Designing a minibinder against the bacterial phosphocarrier protein HPr

Our target, HPr, has this sequence: MVTRTVKVKNKNGIHLRLAGELVKAASMFSSEIMISKDSQEVNAKSILGVASLGAEYGAELVIKADGEDEEEAVSYLVKMIDSGFAEVKDE

Our starting binder, the first reference, has this one: SLLAGTSPAKQRREARRHLRILQRRADETGDPEEFIQFVVLVRRAIREADPELREILEEKLRELEREIRADPRKRRAARRILQ

Co-folded model of the target and the binder:
């Protein structure tokens, strides 16, 4: 199991469109992945869960992955969030 | 597994809580497009749902569709976004 923290860089936070991209990315990995903010923990592969986090600019997220590709999964998601979703069309 | 200890009843409770939070946020904007984005999210969740959640999500979608039909601004946004 791998755990990393990352802060939200997007000034408008992880709004619905970016939440969708995050779920899409998480779903590429076979590992179980959880994201938490302020004691609220959700399945990273659930659009309803991820969207409900309300991850605003500067929010600290804890990403946990457990599985065969856990390190790749965490590294990818941390890079995506830390870059402010730079490889995804912003809103 | 990280999902050990998750019961169907707990999953339903969490889904209802998440739906409440998301709808409240969309409603607080006063923006019909934000409401329709919440509808898109519910539709996506239905495609992912197991049987335990599908009924809750479909019931929510029917409520949202009724709200769309009752509001000209939401109808216009839906026509643009959901088509």
């Amino acid at each position: 199991m791998v755990t990393r923290t990352v802060k939200v860089k997007n000034k408008n936070g992880i709004h619905l469109r970016l939440a969708g991209e995050l779920v899409k990315a998480a779903s590429m990995f076979s590992s179980e992945i959880m994201i938490s903010k302020d004691s609220q923990e959700v399945n990273a592969k659930s659009i309803l869960g991820v969207a409900s986090l309300g991850a605003e600019y500067g929010a600290e997220l804890v990403i946990k992955a457990d599985g065969e590709d856990e390190e790749e999964a965490v590294s990818y998601l941390v890079k995506m969030i830390d870059s402010g979703f730079a490889e995804v069309k912003d809103e | 597994s990280l999902l050990a200890g998750t019961s169907p009843a707990k999953q339903r409770r969490e889904a209802r809580r998440h739906l409440r939070i998301l709808q409240r946020r969309a409603d607080e904007t006063g923006d019909p497009e934000e409401f329709i984005q919440f509808v898109v999210l519910v539709r996506r969740a239905i495609r992912e749902a197991d049987p335990e959640l599908r009924e809750i999500l479909e019931e929510k979608l029917r409520e949202l569709e009724r709200e769309i039909r009752a509001d000209p601004r939401k109808r216009r946004a839906a026509r643009r976004i959901l088509q």

Every structure and every change in binding here is a computational prediction, and none has been observed in an experiment.

1. We begin with L2Y, L22Q and E48D. The binder's loop residue Leu2 lies against target Glu32, Met34 and Asp66, and its backbone hydrogen-bonds to Glu32. Leu22, in helix 1, rests on target Leu48, Ala51 and Ser52, while the binder's Glu48, in helix 2, only grazes HPr. The combined change is predicted to hurt binding badly. No reliable pose emerges. Disturbing both leucines may cost too much nonpolar packing, but we cannot separate the replacements.

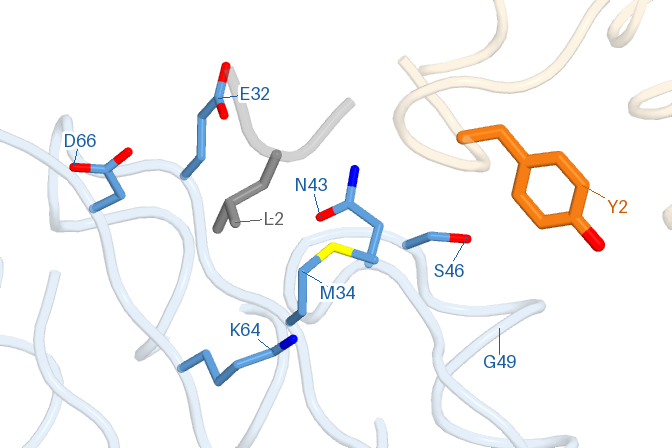
L2Y laid onto the earlier pose near target Glu32, Met34 and Asp66, with the old side chain gray, the new one orange and target residues blue. Each close-up shows one of several predicted models, with close polar atoms joined by dashes; the description keeps to bonds found in a majority of the models.

2. Next come H18Q and Q37E. His18, in helix 1, sits against target Leu48 and Ser52, and Gln37, in helix 2, brushes target Leu16. On this prediction, the pair would make binding stronger. Gln18 and Glu37 touch what their predecessors touched, so the contacts do not explain the gain or tell us which replacement earns it. We carry both forward as the reference.

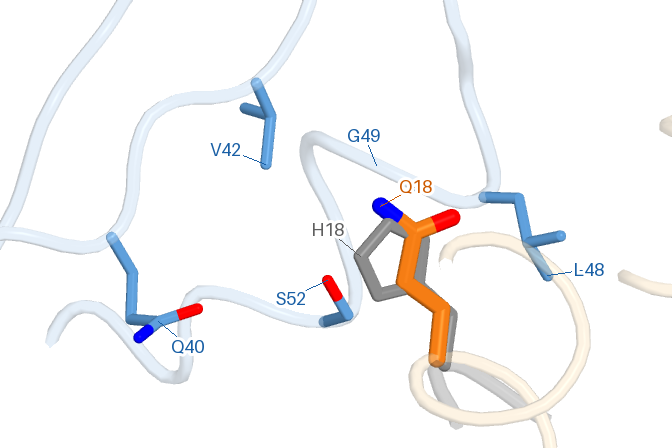
H18Q beside target Leu48, Gly49 and Ser52.

3. Now we try Q18L alone, replacing the glutamine that lies on target Leu48 and Ser52. The predicted call on Q18L: much worse. Leu18 reaches the same partners, but the pose shifts, and the binder's Leu2 loses its hold on target Glu32 and Met34. Perhaps a site bordered by a serine suits a polar side chain better than a branched hydrocarbon. We keep glutamine.

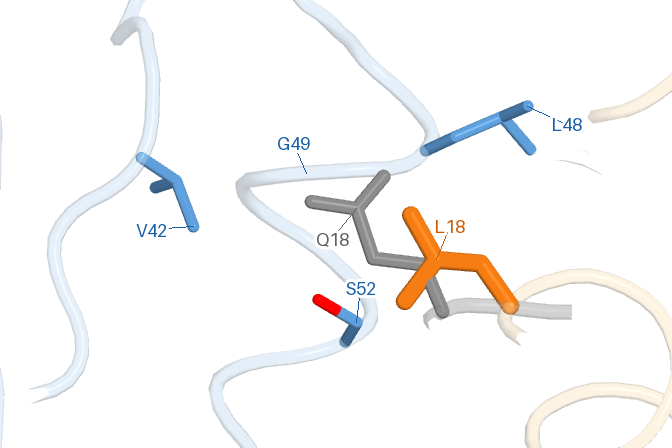
Q18L with target Val42, Leu48, Gly49 and Ser52.

4. This design pairs Q18A, at that same contact with target Leu48 and Ser52, with D27E, at a helix 1 position that has no lasting contact with HPr. The change is expected to hurt binding considerably. Ala18 still meets Leu48 but no longer Ser52, and the binder's Leu3 loses a backbone hydrogen bond to target Glu32. Glu27 stays clear of the target, so alanine's short reach is the likelier cause, though it is not tested alone.

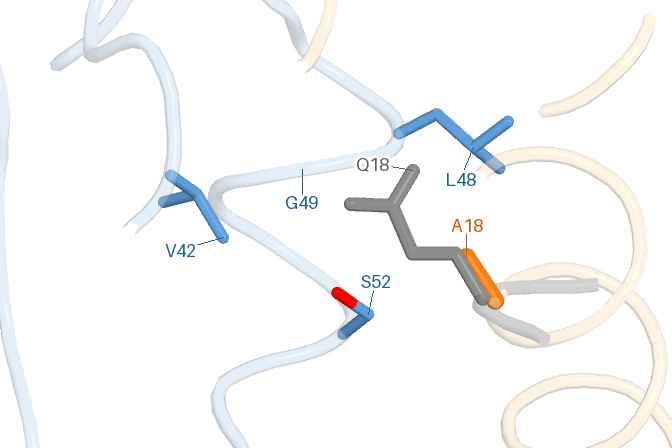
Q18A near target Leu48, Gly49 and Ser52.

5. With L19A, we shorten a helix 1 leucine that leans on target Leu48. On this prediction, L19A would make binding far weaker. The binder no longer settles into a trustworthy pose. A methyl group probably cannot fill the space between the helix and Leu48, and the leucine may also support the binder's own fold. Leu19 stays.

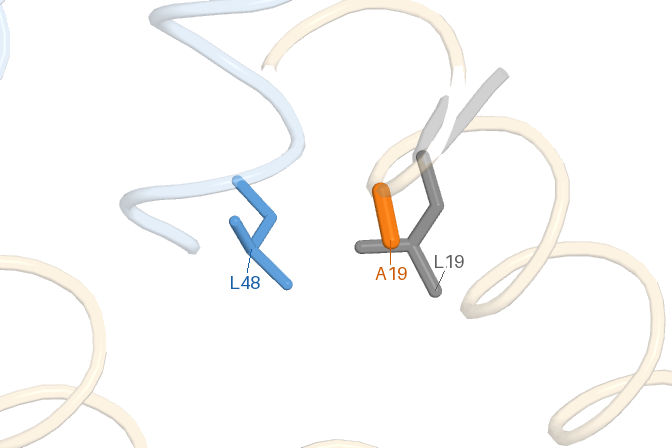
L19A next to target Leu48.

6. Here we combine A15L, L19K and R44A. In helix 1, Ala15 skims target Leu48 and Leu19 presses against it. In helix 2, Arg44 lies on target Gly20 and Ile47 and hydrogen-bonds to the Gly20 backbone. The computed call on this trio: much worse. We get no dependable complex. A charged lysine against Leu48 is a plausible cause, given the sensitivity of position 19, but either other replacement could contribute.

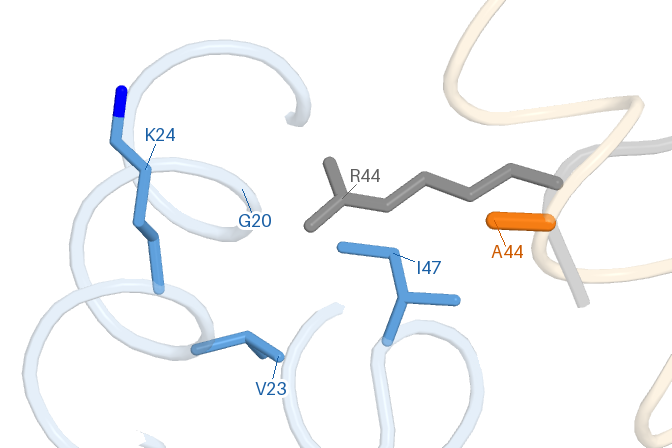
R44A with target Gly20, Val23, Lys24 and Ile47.

7. We turn to L41K, in helix 2, where the binder's leucine nestles against target Leu16 and Ile47. The L41K change is predicted to hurt binding severely. The variant cannot be placed on HPr with confidence. Lysine's charge needs water or a polar partner, and these hydrocarbon side chains offer neither, so the likely problem is a charge forced into a nonpolar patch.

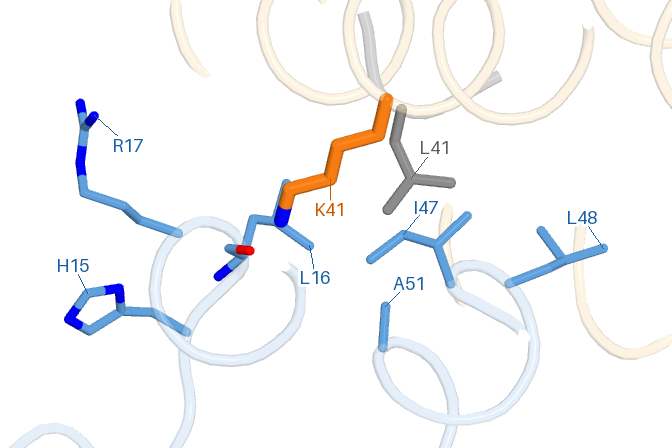
L41K laid onto the earlier pose, near target Leu16, Ile47, Leu48 and Ala51.

8. Back in helix 1, we make I21M and R25L. Ile21 has only a glancing contact with target Ser52, while Arg25 hydrogen-bonds to the backbone of target Ala51 and Ser52. On this prediction, the two would make binding much weaker. No convincing pose is found. Arginine can donate hydrogen bonds to carbonyls exposed at the end of a target helix, and leucine's side chain cannot. That may explain the loss, although methionine could share the blame.

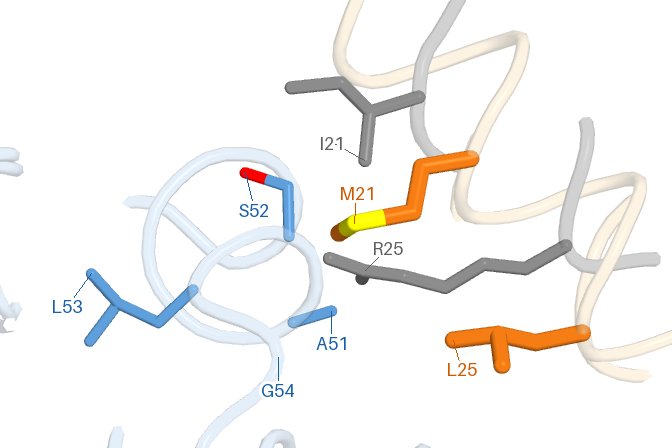
R25L and I21M beside target Ala51, Ser52, Leu53 and Gly54.

9. At the binder's very tip, S1Y replaces a serine that hydrogen-bonds to target Glu32. S1Y gets a predicted call of far worse. Tyr1 lies on target Met34 and Glu41 instead, and the binder's Leu2 loses its backbone hydrogen bond to Glu32 and its packing on Glu32 and Met34. The large ring seems to gain its contacts by displacing the loop from a better position.

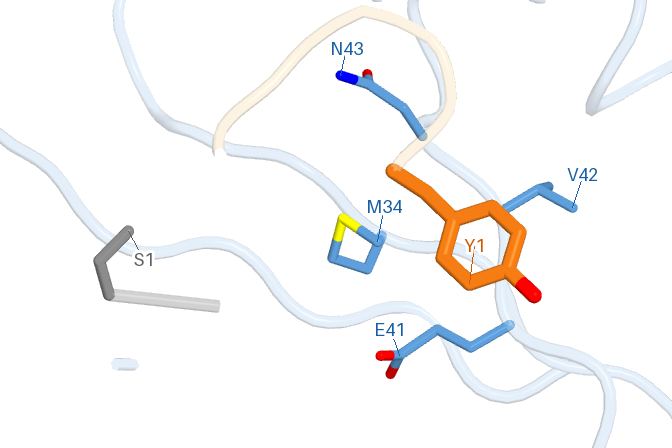
S1Y, with the old binder laid onto the new pose, near target Met34, Glu41, Val42 and Asn43.

10. Now we make R44L alone. The binder's arginine rests on target Gly20 and Ile47, with a hydrogen bond to the Gly20 backbone. The R44L change is predicted to help binding. Leu44 only brushes target Leu16 and Ile47, but the binder's Leu22 now packs against target Leu48, and its Val40 against target Leu16. A shorter, uncharged side chain may let the helices seat better on this nonpolar surface, outweighing the lost bond. This becomes our reference.

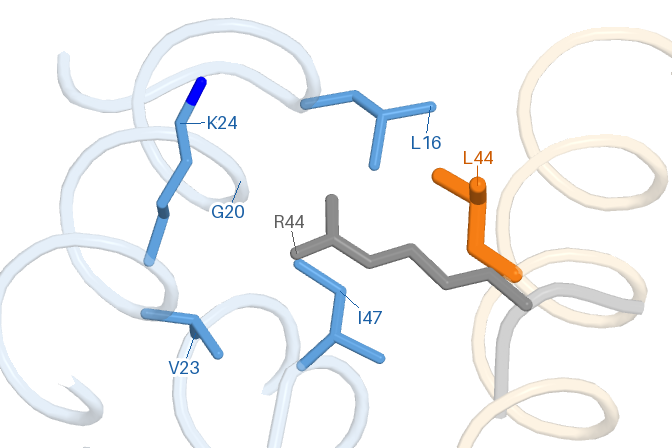
R44L with target Leu16, Gly20, Val23, Lys24 and Ile47.

11. The next design brings L22V, E34S and F38L. The binder's Leu22 covers target Leu48, Ala51 and Ser52, whereas Glu34 and Phe38, in helix 2, make no persistent contact with HPr. On this prediction, the set would make binding stronger. Val22 keeps only Ser52, and positions 34 and 38 remain off the interface. Yet the binder gains packing from Ile21 to target Ser52, Leu41 to target Leu48, and Leu44 to target Ile47. The helices may fit more snugly, though no single replacement can take the credit. All three enter the reference.

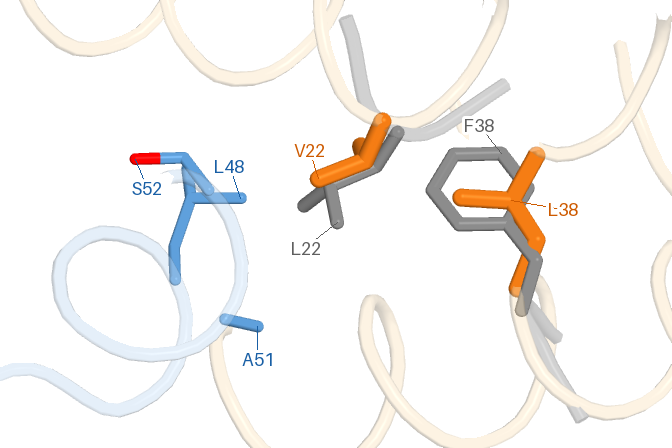
L22V and F38L, shown with target Leu48, Ala51 and Ser52.

12. We return to the loop with L2F. Leu2 now lies across target Glu32, Met34, Lys64, Ala65 and Asp66, with its backbone bonded to Glu32. The computed call on L2F: essentially no difference. Phe2 keeps all of this and adds target Met1, while the binder's Leu3 loses Met34. These strands apparently accept either nonpolar side chain, with the gain and loss perhaps cancelling. The reference keeps leucine.

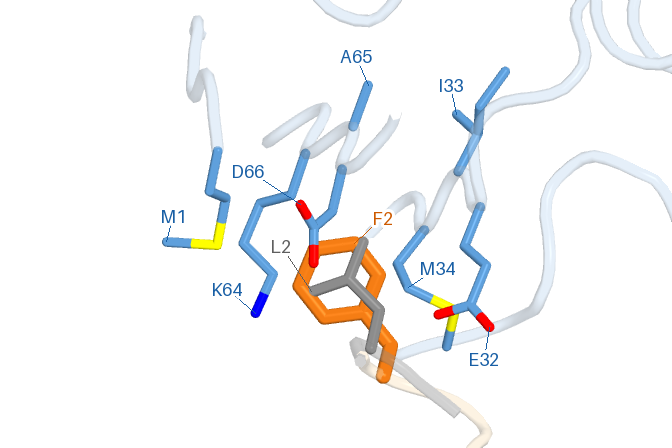
L2F against target Met1, Glu32, Met34, Lys64 and Asp66.

13. Here we put Q18L together with V22L. The binder's Gln18 touches target Leu48 and Ser52, and Val22 touches Ser52. This change is expected to hurt binding greatly. Both leucines keep those partners, but the loop moves. The binder's Ser1 and Leu2 let go of target Glu32, with Ser1 forming a backbone hydrogen bond to target Asn43 and Leu2 landing on target Leu48. Q18L alone also dislodged Leu2, which makes it the main suspect.

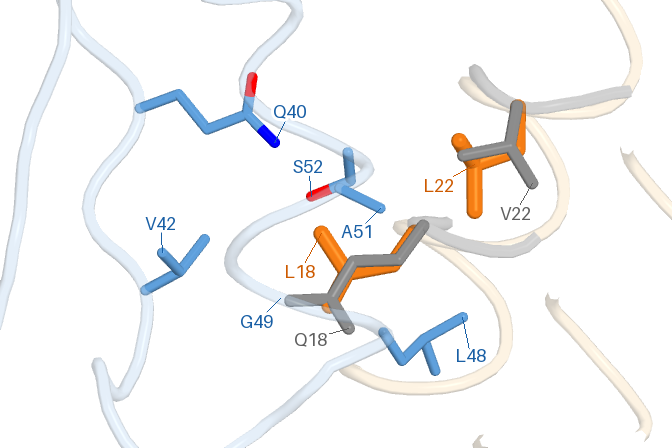
Q18L and V22L near target Leu48, Gly49, Ala51 and Ser52.

14. Now consider L2K, A15L and V40F. The binder's Leu2 spans the target strands around Glu32 and Met34, Ala15 grazes target Leu48, and Val40 sits on target Leu16. On this prediction, these replacements would make binding far weaker. No credible pose remains to inspect. Lysine adds charge where nonpolar side chains have served, and the other two add bulk where space may be tight. Any of them could be responsible.

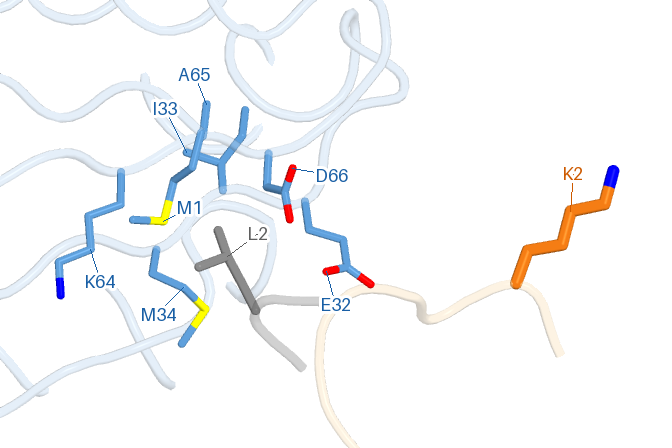
L2K laid onto the earlier pose, near target Glu32, Met34, Lys64 and Asp66.

15. With A15N and A45R, we enlarge two binder alanines. Ala15 lightly touches target Leu48, and Ala45, in helix 2, lightly touches target Ile47 and Leu48. The predicted call on the pair: much worse. The binder's placement becomes uncertain. These light contacts may mark places where only a small residue fits, and both newcomers also bring polar groups toward hydrocarbon. Their effects cannot be told apart.

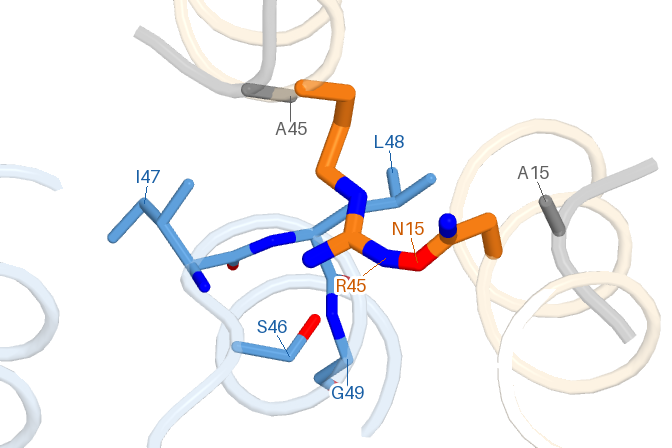
A45R and A15N laid onto the earlier pose, beside target Ser46, Ile47, Leu48 and Gly49.

16. L44I exchanges the binder leucine that rests on target Ile47 for its isomer. The L44I change is predicted to be about neutral for binding. Ile44 keeps that contact, while the binder's Leu2 picks up target Met1 and its Val22 picks up target Ala51, without a clear benefit. Nonpolar character and size seem to matter more here than where the side chain branches. We stay with Leu44.

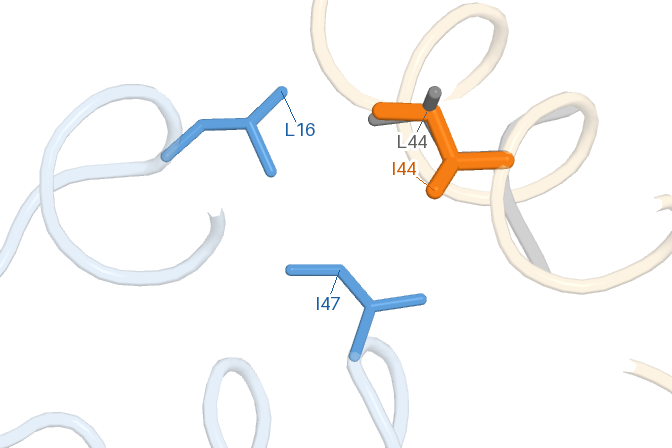
L44I with target Leu16 and Ile47.

17. We take L44I again, together with R20A and A45M. The binder's Leu44 lies on target Ile47, Ala45 skims target Ile47 and Leu48, and Arg20, in helix 1, has no regular contact with HPr. On this prediction, the combination would make binding much weaker. It yields no well-defined complex. Since L44I was tolerated alone, suspicion falls on the others. Methionine may crowd the interface, as arginine may have at position 45, or losing Arg20 may unsettle the binder itself.

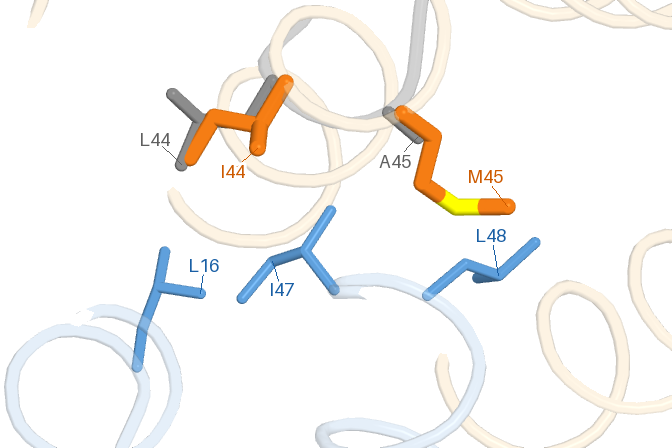
L44I and A45M laid onto the earlier pose, near target Leu16, Ile47 and Leu48.

18. This design combines L2Y, L19V and E48T. The binder's Leu2 holds the strands around target Glu32, and Leu19 meets target Leu48. The binder's Glu48 now lies against target Ser46 and Ile47, hydrogen-bonding to the Ile47 backbone. The computed call on these three: far worse. Tyr2 moves to target Asn43, Val19 hardly reaches Leu48, and Thr48 has no steady partner. The binder's Ser1 and Leu3 also lose Glu32. The shorter side chains probably cannot reach, and tyrosine's hydroxyl may disturb a site that accepted phenylalanine, but none is isolated.

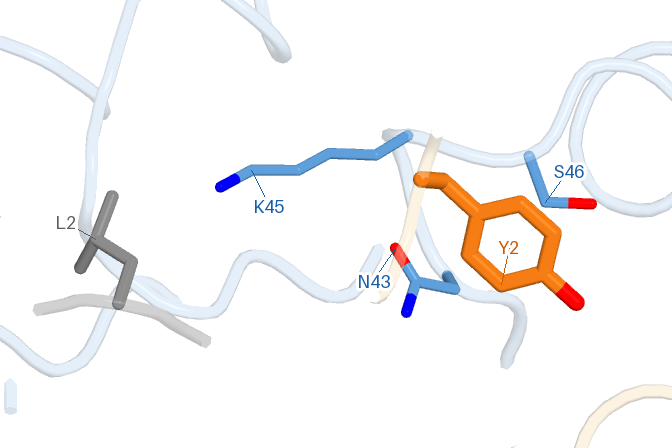
L2Y, with the old binder laid onto the new pose, near target Asn43, Lys45 and Ser46.

Our best design is therefore design 11, which carries H18Q, L22V, E34S, Q37E, F38L and R44L. It has a confidently modelled interface and is predicted to bind far better than the starting binder.

Its sequence is: SLLAGTSPAKQRREARRQLRIVQRRADETGDPESFIELVVLVRLAIREADPELREILEEKLRELEREIRADPRKRRAARRILQ

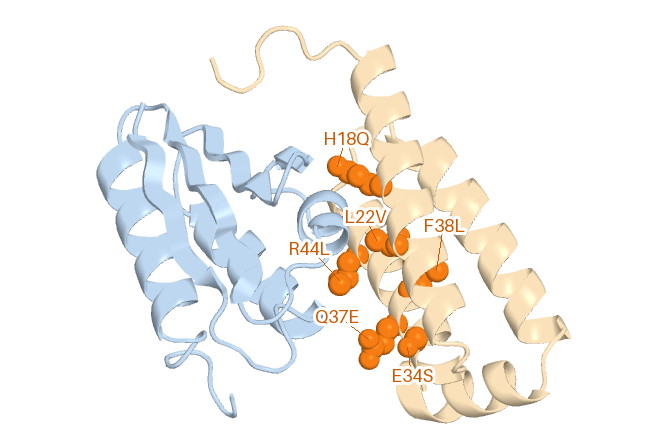
The whole final complex, with HPr pale blue, the binder pale orange and the side chains that differ from the start as orange spheres.

So what does HPr want from a binder? The predictions favor nonpolar side chains of moderate size against the patch formed by target Leu16, Ile47, Leu48 and Ala51. On the binder, that means leucine at 19 and 41, valine at 40, and leucine or isoleucine rather than arginine at 44. Beside target Ser52, they favor a polar residue with some reach at 18, such as glutamine, accompanied in the best design by Ile21 and Val22.

Around that patch, the favored design keeps hydrogen bonds from the binder's Arg25 to the backbone of target Ala51 and Ser52, and from the binder's Glu48 to the backbone of target Ile47, though neither is tested alone. Its N-terminal loop holds target Glu32 through Ser1 and the backbones of residues 2 and 3, with leucine or phenylalanine at 2 covering the neighboring strands.

The predictions argue against lysine at binder position 41, alanine at 19, leucine at 18 and tyrosine at 1. With less certainty, since those replacements came in groups, they also argue against enlarging the binder's Ala15 or Ala45 and against pulling the loop off target Glu32 with tyrosine at 2.